# Designing a minibinder for the S23 ribosomal protein

The target is the bacterial S23 ribosomal protein: MRKFKELQIWQLGIEITKAIYKIAEKLPKEERFGIRSQMTRAAVSIPTNIAEGSSRQSDVDFRRFLEIALGSLYELETQLIVLKELSIIDNKELDPIFEIIEQESKMINRFMSKVKTFSNSPTPKPQHLTPKTQPK

The starting binder is: MEELIKALELLDKIVSIAVNLAEKYRKKNPLASRVVLSLAVEFILDFLKNEDKELYKEFKKIYKEAKKKNPTKVKKKLIKKFKKIAKKIMQ

Here is the predicted structure of the unmutated complex.
Amino acid sequence: MRKFKELQIWQLGIEITKAIYKIAEKLPKEERFGIRSQMTRAAVSIPTNIAEGSSRQSDVDFRRFLEIALGSLYELETQLIVLKELSIIDNKELDPIFEIIEQESKMINRFMSKVKTFSNSPTPKPQHLTPKTQPK
Amino acid sequence: MEELIKALELLDKIVSIAVNLAEKYRKKNPLASRVVLSLAVEFILDFLKNEDKELYKEFKKIYKEAKKKNPTKVKKKLIKKFKKIAKKIMQ
């Protein structure tokens, strides 16, 4: 049984989350586009999905949660690119975060390639997503 | 009002950045492309939720049906519809 707190991908996901909350504090509290709340939600989703995937017995399920974490990472990267392109946050503050995001992406992909799928399981499992995509 | 037009101009830029990124990723990283396109739609929905509840309901209904059939095509259609409306308002 794997303890998720020992996973480097989880630890780095926490570091990303901390950095994003610091960036979020610099954004206007009034959100016409919801970027502040979207950023913090995407950041928290990364270590959360890694932790949930690590608790699953199935390698297929674990890989599926890692794919969700990757999706959240790409969402977060896009939001940071928007902040950079609009000059809302100083590049000095964003560039280190972009480096950590790239490192996390590489590590998650590497981890997924080591988590076997279908090597002894002939029936693929349907993807199961946590419903967090419904806006109000 | 002038503040609404400025906010709409900013949103239009944000959506354009996202659409360009989604196209960049389309072949190289299809997952990233789909995520970026979904984010563009979410920016539009969050704006409409605060600024035009009737238009928000219309867009949200179309978006919910997209999840059942052809999500990428419908997302592009929603973005195109938004840009058309935004262009009229900003003129």

All the structures and binding effects described here are predicted by computation, and none has been measured.

1. The first round swaps the binder's Val36 to Leu, Phe43 to Trp and Asp46 to Leu. On the target, Val36 touches Thr78, Phe43 meets Ile35 and Gln38, and Asp46 touches Phe33 and hydrogen-bonds to Gln38. Does predicted binding go down? Yes, sharply, so the starting design remains the current lead. Trp43 shifts to the target's Phe33 and Val82 and bonds to Gln38, while Leu46 touches Arg32 and Phe33. Binder Glu51 loses its salt bridge to that arginine. The added bulk may disturb the fit.

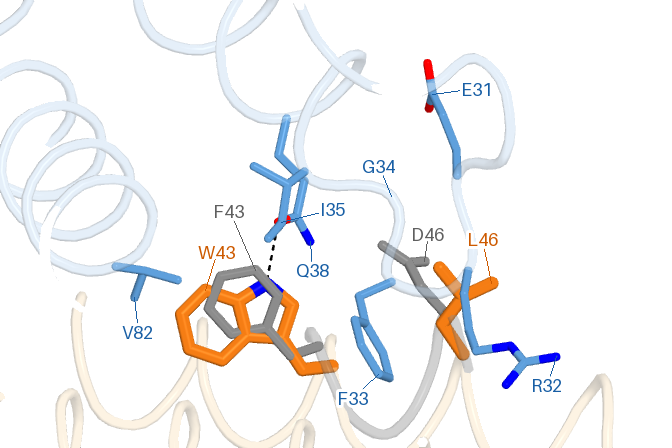
Phe43 to Trp and Asp46 to Leu are shown near target Arg32, Phe33 and Gln38, with old side chains gray, new ones orange and target residues blue. Dashes in these pictures mark polar contacts in a single prediction; some don't hold up in repeat predictions, and the text doesn't count them.

2. Next come Val35 to Ala, Phe43 to Leu and Asn50 to Ser. Val35 lies against the target's Gly71, Tyr74 and Glu75, Phe43 against Ile35 and Gln38, and Asn50 grazes Glu31 and Arg32. True or false: predicted binding weakens? True. Of those target partners, Ala35 keeps only Gly71, and Leu43 trades Ile35 for Phe33. The smaller side chains probably fill the interface less well.

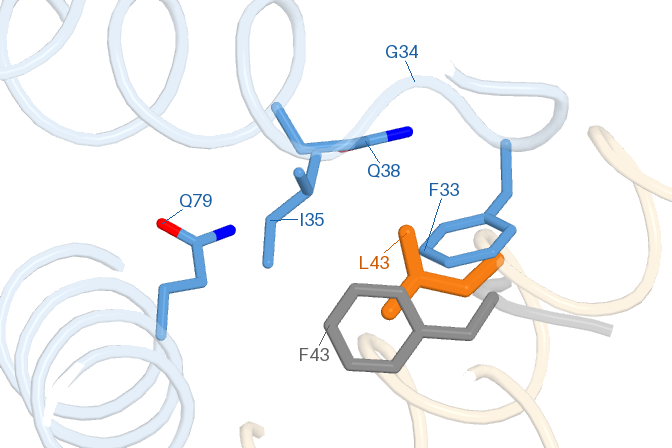
Phe43 to Leu is shown beside target Phe33, Ile35 and Gln38.

3. This round makes Ile14 to Tyr, Val36 to Asp and Phe43 to Asn. Ile14 nestles among the target's Phe33, Val82 and Leu86, while the others cover its Thr78, Ile35 and Gln38. Would one expect poorer binding? Yes, far poorer binding is predicted, with no reliable placement on the target. Polar groups probably suit this largely oily surface badly.

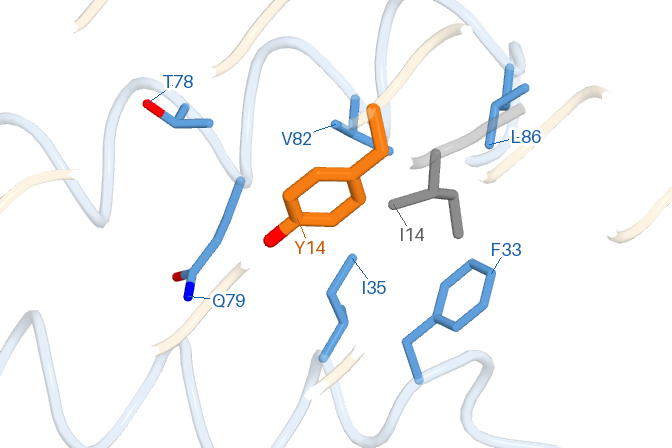
Ile14 to Tyr appears among target Phe33, Val82 and Leu86.

4. Consider Ile14 to Leu, Leu39 to Tyr and Phe43 to Met. Leu39 rests on the target's Glu75, Thr78 and Gln79, with Ile14 at its Phe33, Val82 and Leu86, and Phe43 at its Ile35 and Gln38. What happens to predicted affinity? It falls. Tyr39 gains a hydrogen bond to target Gln38, but Leu14 retains only target Val82 and Met43 finds no lasting partner. Side-chain shape seems to matter as well as oiliness.

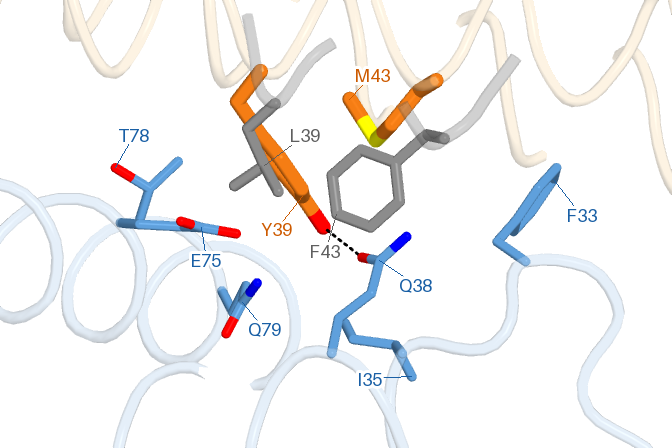
Leu39 to Tyr and Phe43 to Met are drawn with target Ile35, Gln38, Thr78 and Gln79.

5. Now take Ala7 to Glu, Ala18 to Thr and Leu31 to Phe. Ala7 touches target Arg32, Ala18 has no consistent contact, and Leu31 meets target Leu70 and Tyr74. Is the binder predicted to stick better? Yes, and all three swaps enter the current lead. Glu7 forms a salt bridge with target Arg32, Thr18 grazes target Thr78 and Val82, and Phe31 adds target Gly71 and Pro135. Binder Tyr25 also gains a hydrogen bond to target Glu77. Charge pairing plausibly helps, though no swap is tested alone.

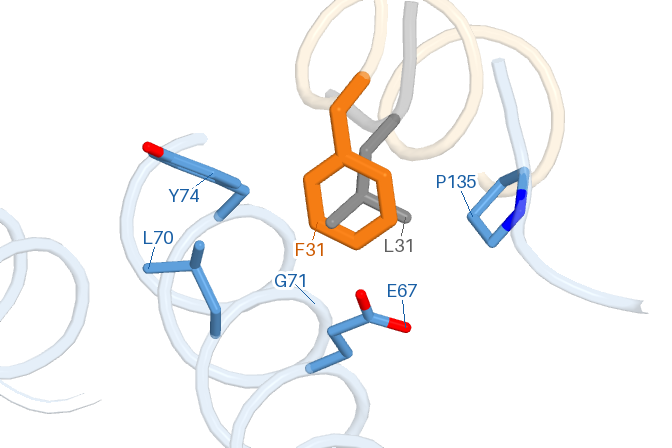
Leu31 to Phe is shown with target Leu70, Gly71, Tyr74 and Pro135.

6. The swaps are Ile14 to Pro, Asn29 to Ile and Glu51 to Lys. Ile14 sits in the oily patch around target Val82, Asn29 hydrogen-bonds to target Tyr74, and Glu51 pairs with target Arg32. Does computed binding drop? Yes, steeply. Ile29 touches the tyrosine without bonding, and neither Lys51 nor Glu7 holds the arginine. Proline may distort the first helix, compounding the loss of polar links.

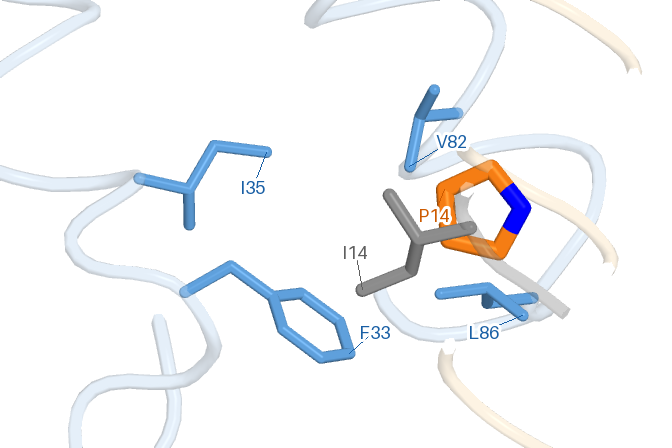
Ile14 to Pro is drawn near target Phe33, Val82 and Leu86.

7. Try Leu11 to Phe, Tyr25 to Ile and Ala32 to Asp. The old residues meet the target's Phe33, Glu77 and Tyr74, respectively. True or false: this variant is predicted to bind less tightly? True, by a wide margin, and its position on the target becomes uncertain. Isoleucine cannot supply tyrosine's hydrogen bond, and Asp32 may bury a charge against the target's ring.

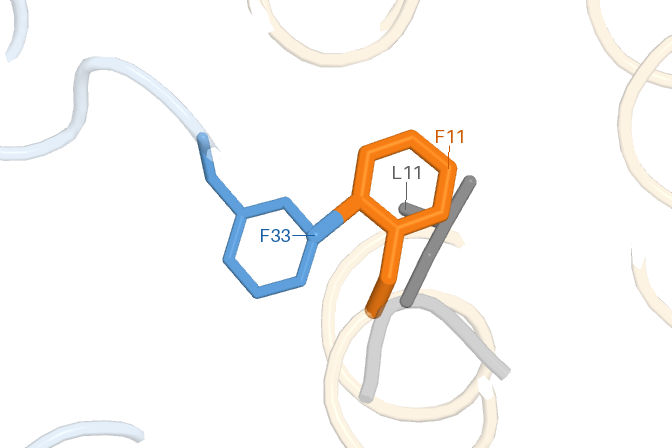
Leu11 to Phe appears beside target Phe33.

8. Here the swaps are Ile17 to Asn, Ala32 to Tyr and Arg34 to Tyr. On the target, Ile17 covers Val82, Glu85 and Leu86, Ala32 abuts Tyr74, and Arg34 brushes Pro135. Would one anticipate weaker binding? Yes, much weaker binding is predicted, and no trustworthy arrangement emerges. Asn17 removes a nonpolar surface, and Tyr32 may be too large for alanine's space.

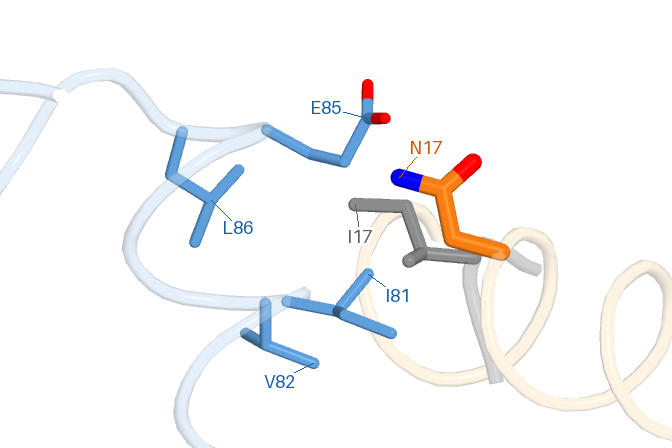
Ile17 to Asn is overlaid on the earlier design's pose, near target Val82, Glu85 and Leu86.

9. This round combines Leu10 to Tyr, Asn29 to Ile and Phe31 to Tyr. Leu10 touches target Phe33 and Leu86, Asn29 bonds to target Tyr74, and Phe31 covers target Leu70, Gly71, Tyr74 and Pro135. What does this do to modelled affinity? It lowers it greatly. Tyr10 loses the leucine contact and Ile29 the hydrogen bond. Tyr31 moves toward target Glu67 and bonds to its backbone, apparently a poor exchange for the former packing.

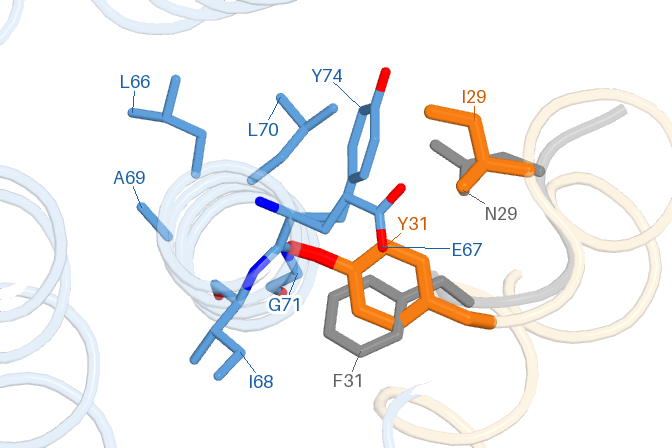
Phe31 to Tyr and Asn29 to Ile appear near target Glu67, Gly71 and Tyr74, with the old binder overlaid on the new pose.

10. Take Glu7 to Trp, Leu11 to Lys and Glu42 to Leu. Glu7 pairs with target Arg32, Leu11 touches target Phe33, and Glu42 lies near the like charge of target Glu75. Does the predicted grip improve? No, it is far worse, with no dependable binding mode. Losing the salt bridge and placing lysine near the arginine may outweigh any relief from repulsion.

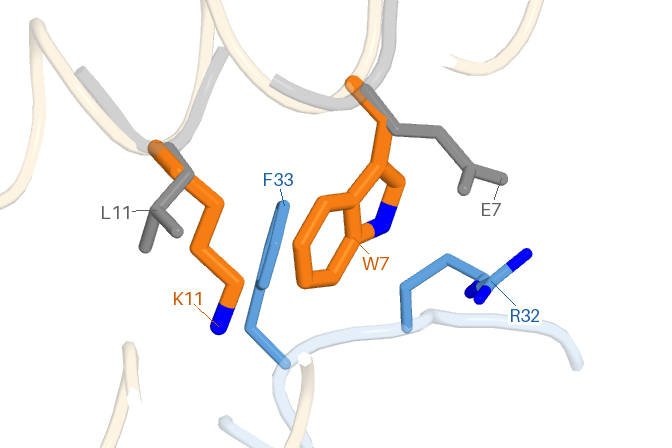
Glu7 to Trp and Leu11 to Lys are overlaid on the earlier design's pose, beside target Arg32 and Phe33.

11. Next are Glu7 to Leu, Tyr25 to Asp and Phe47 to Met. These replace a salt bridge to target Arg32, a hydrogen bond to target Glu77 and a ring against target Phe33. Does predicted binding go down? Yes, a long way, and the complex cannot be modelled with confidence. Leu7 cannot pair charges, and Asp25 may repel the target's glutamate.

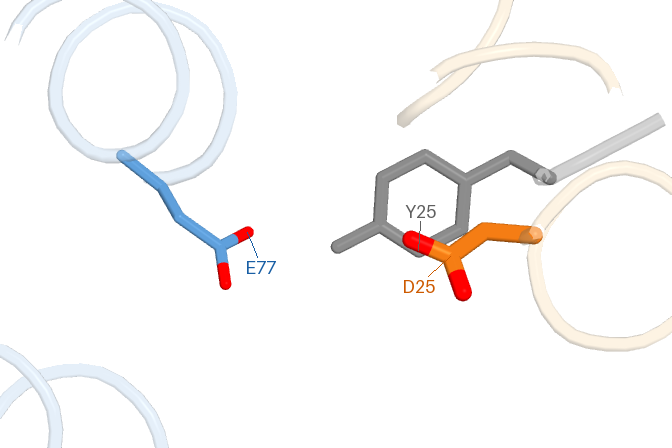
Tyr25 to Asp is overlaid on the earlier design's pose, near target Glu77.

12. Now come Glu7 to Met, Leu11 to Asp and Arg34 to Asn. Glu7 and Leu11 hold the target's Arg32 and Phe33, while Arg34 skims its Pro135. True or false: computed affinity falls? True, and severely, leaving no credible pose to inspect. Methionine gives up the salt bridge, and aspartate is probably a poor neighbor for the target's aromatic ring.

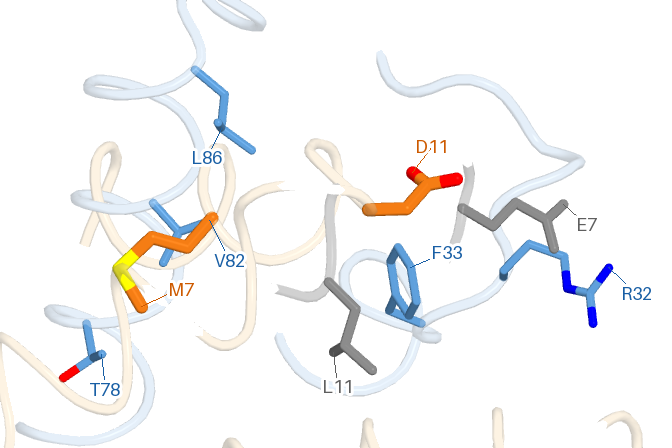
Glu7 to Met and Leu11 to Asp are shown with target Arg32 and Phe33.

13. Consider Val36 to Ala, Asn50 to Asp and Ile85 to Leu. Val36 only brushes target Thr78, Asn50 grazes target Arg32, and Ile85 has no lasting target contact. Would one anticipate weaker binding? No, better binding is predicted, and the current lead takes all three swaps. Ala36 still brushes the threonine, while Asp50 and Leu85 have no stable target partners. Elsewhere, binder Phe43 gains target Phe33 and binder Asp46 a backbone hydrogen bond with target Arg32, which binder Glu51 releases. The swapped residues' own contacts do not explain the gain.

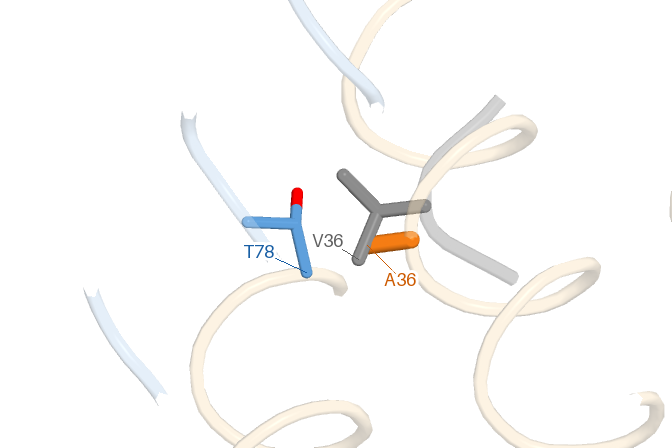
Val36 to Ala is drawn beside target Thr78.

14. The swaps are Ile17 to Leu, Phe31 to Ile and Asp46 to Asn. On the target, Ile17 covers Val82, Glu85 and Leu86, Phe31 covers Leu70, Gly71 and Tyr74, and Asp46 pairs with Arg32. What happens to predicted affinity? It drops. Leu17 keeps only target Glu85 and Ile31 only target Tyr74, while Asn46 bonds to the backbone of target Phe33. Thinner packing is a likely cause.

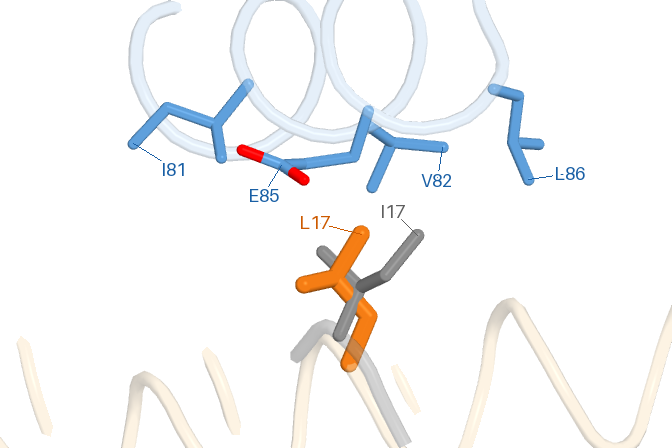
Ile17 to Leu appears with target Ile81, Val82, Glu85 and Leu86.

15. Try Leu10 to Pro, Leu21 to Met and Phe31 to Met. Leu10 meets target Phe33 and Leu86, Leu21 meets target Thr78 and Ile81, and Phe31 spans target Leu70, Gly71 and Tyr74. Is the binder expected to stick better? No, predicted binding is much worse. Pro10 scarcely reaches the target, and the methionines lose its Thr78 and Gly71. Proline may also disrupt the first helix.

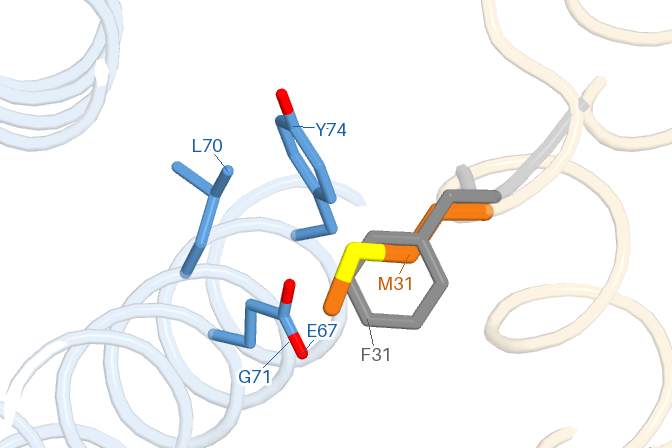
Phe31 to Met is shown near target Leu70, Gly71 and Tyr74.

16. This round makes Ile14 to Met, Ile17 to Arg and Leu21 to Asn. The old residues form a nonpolar stripe along the target's Phe33, Thr78, Ile81, Val82, Glu85 and Leu86. Does modelled binding decline? Yes, heavily, and the binder has no convincing placement. Although Arg17 could in principle pair with target Glu85, breaking up the stripe probably costs more.

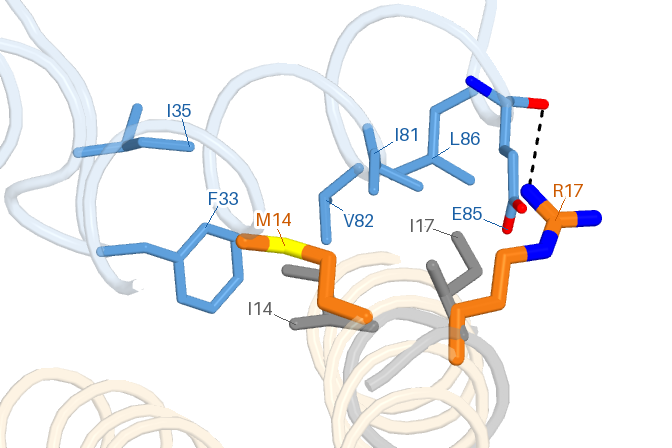
Ile17 to Arg and Ile14 to Met are drawn with target Phe33, Val82, Glu85 and Leu86.

17. Take Glu7 to Arg, Ile17 to Thr and Glu42 to Gln. Glu7 pairs with target Arg32, Ile17 touches target Val82, Glu85 and Leu86, and Glu42 sits near target Glu75. True or false: the predicted hold loosens? True, and greatly. Arg7 now faces a like charge, Thr17 loses the leucine, and Gln42 grazes target Gln38. Binder Asp46 and Phe47 also lose their bonds to target Arg32, suggesting that repulsion unsettles this region.

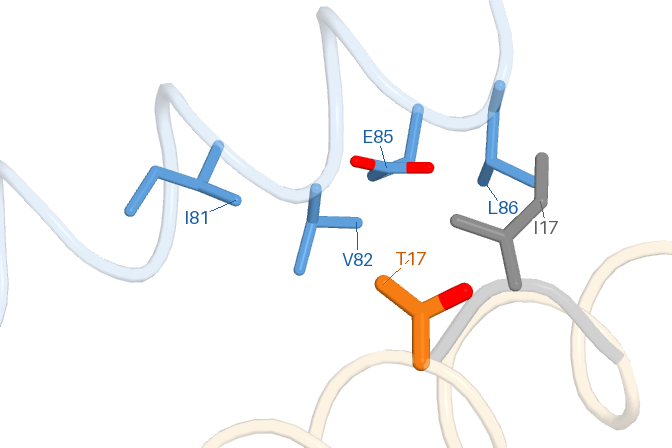
Ile17 to Thr appears beside target Val82, Glu85 and Leu86.

18. Next come Glu7 to Trp, Leu11 to Phe and Glu42 to Tyr. The old residues face the target's Arg32, Phe33 and Glu75, respectively. Would one expect poorer binding? Yes, far poorer binding is predicted, and the docking is too uncertain to read contacts from. The rings may crowd the interface, and Trp7 cannot form a salt bridge.

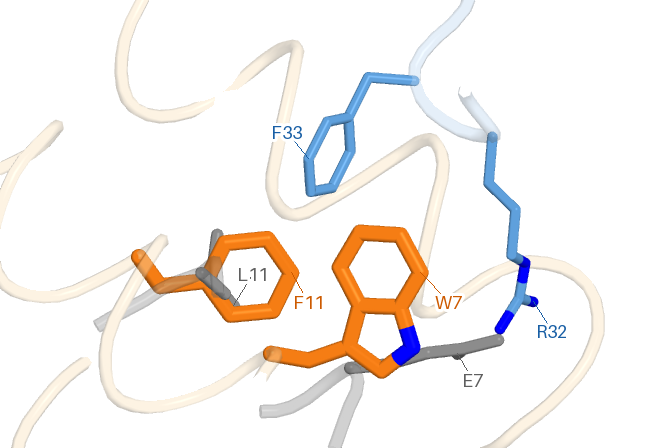
Glu7 to Trp and Leu11 to Phe are shown beside target Arg32 and Phe33.

19. Consider Lys13 to Arg, Phe31 to Leu and Asp46 to Asn. Lys13 touches target Leu86, Phe31 covers target Leu70, Gly71 and Tyr74, and Asp46 pairs with target Arg32. What does this do to predicted affinity? It stays about level, and the current lead is kept. Arg13 retains its contact, Leu31 loses only the glycine, and Asn46 bonds to the backbone of target Phe33. Binder Glu42 gains a hydrogen bond to target Gln38, so gains may offset losses.

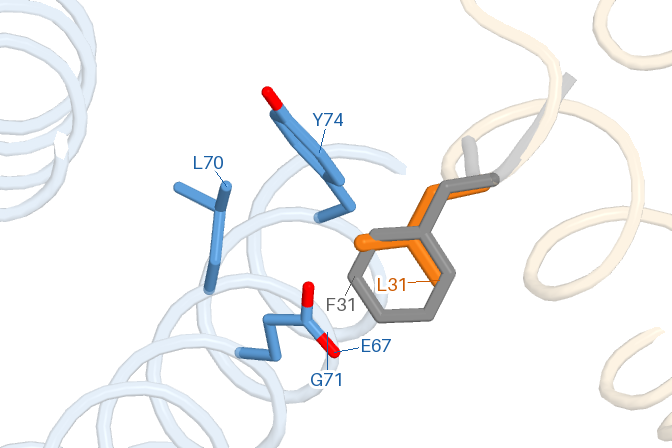
Phe31 to Leu appears near target Leu70, Gly71 and Tyr74, with the old binder overlaid on the new pose.

The best design comes from round 13 and carries Ala7 to Glu, Ala18 to Thr, Leu31 to Phe, Val36 to Ala, Asn50 to Asp and Ile85 to Leu. Its interface is modelled with confidence, and it is predicted to bind far better than the start.

Its sequence is: MEELIKELELLDKIVSITVNLAEKYRKKNPFASRVALSLAVEFILDFLKDEDKELYKEFKKIYKEAKKKNPTKVKKKLIKKFKKLAKKIMQ

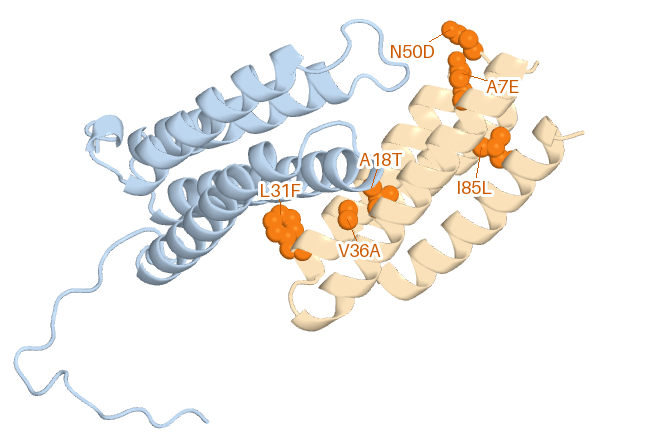
The whole final complex shows the target in pale blue and the binder in pale orange, with side chains that differ from the start as orange spheres.

What does this target want from a binder? Since swaps always come in groups, the lessons for single positions are inferences. The predictions favor a nonpolar stripe of binder Leu10, Leu11, Ile14, Ile17 and Leu21 against the target's Phe33, Ile81, Val82 and Leu86. On the binder's second helix, they favor Phe or Leu at 31, a small Ala32 and Val35 around target Tyr74, and a small residue at 36. Binder Leu39 suits target Thr78 and Gln79, and binder Phe43 and Phe47 suit target Phe33.

Around this core, the predictions favor acidic partners for target Arg32, especially binder Glu7, while position 46 appears to accept Asp or Asn. They also favor keeping the hydrogen bonds from binder Tyr25 and Asn29 to target Glu77 and Tyr74. They argue against proline in the first helix, polar or charged residues in the nonpolar stripe, a positive charge at 7, and large rings at 7, 11 or 32.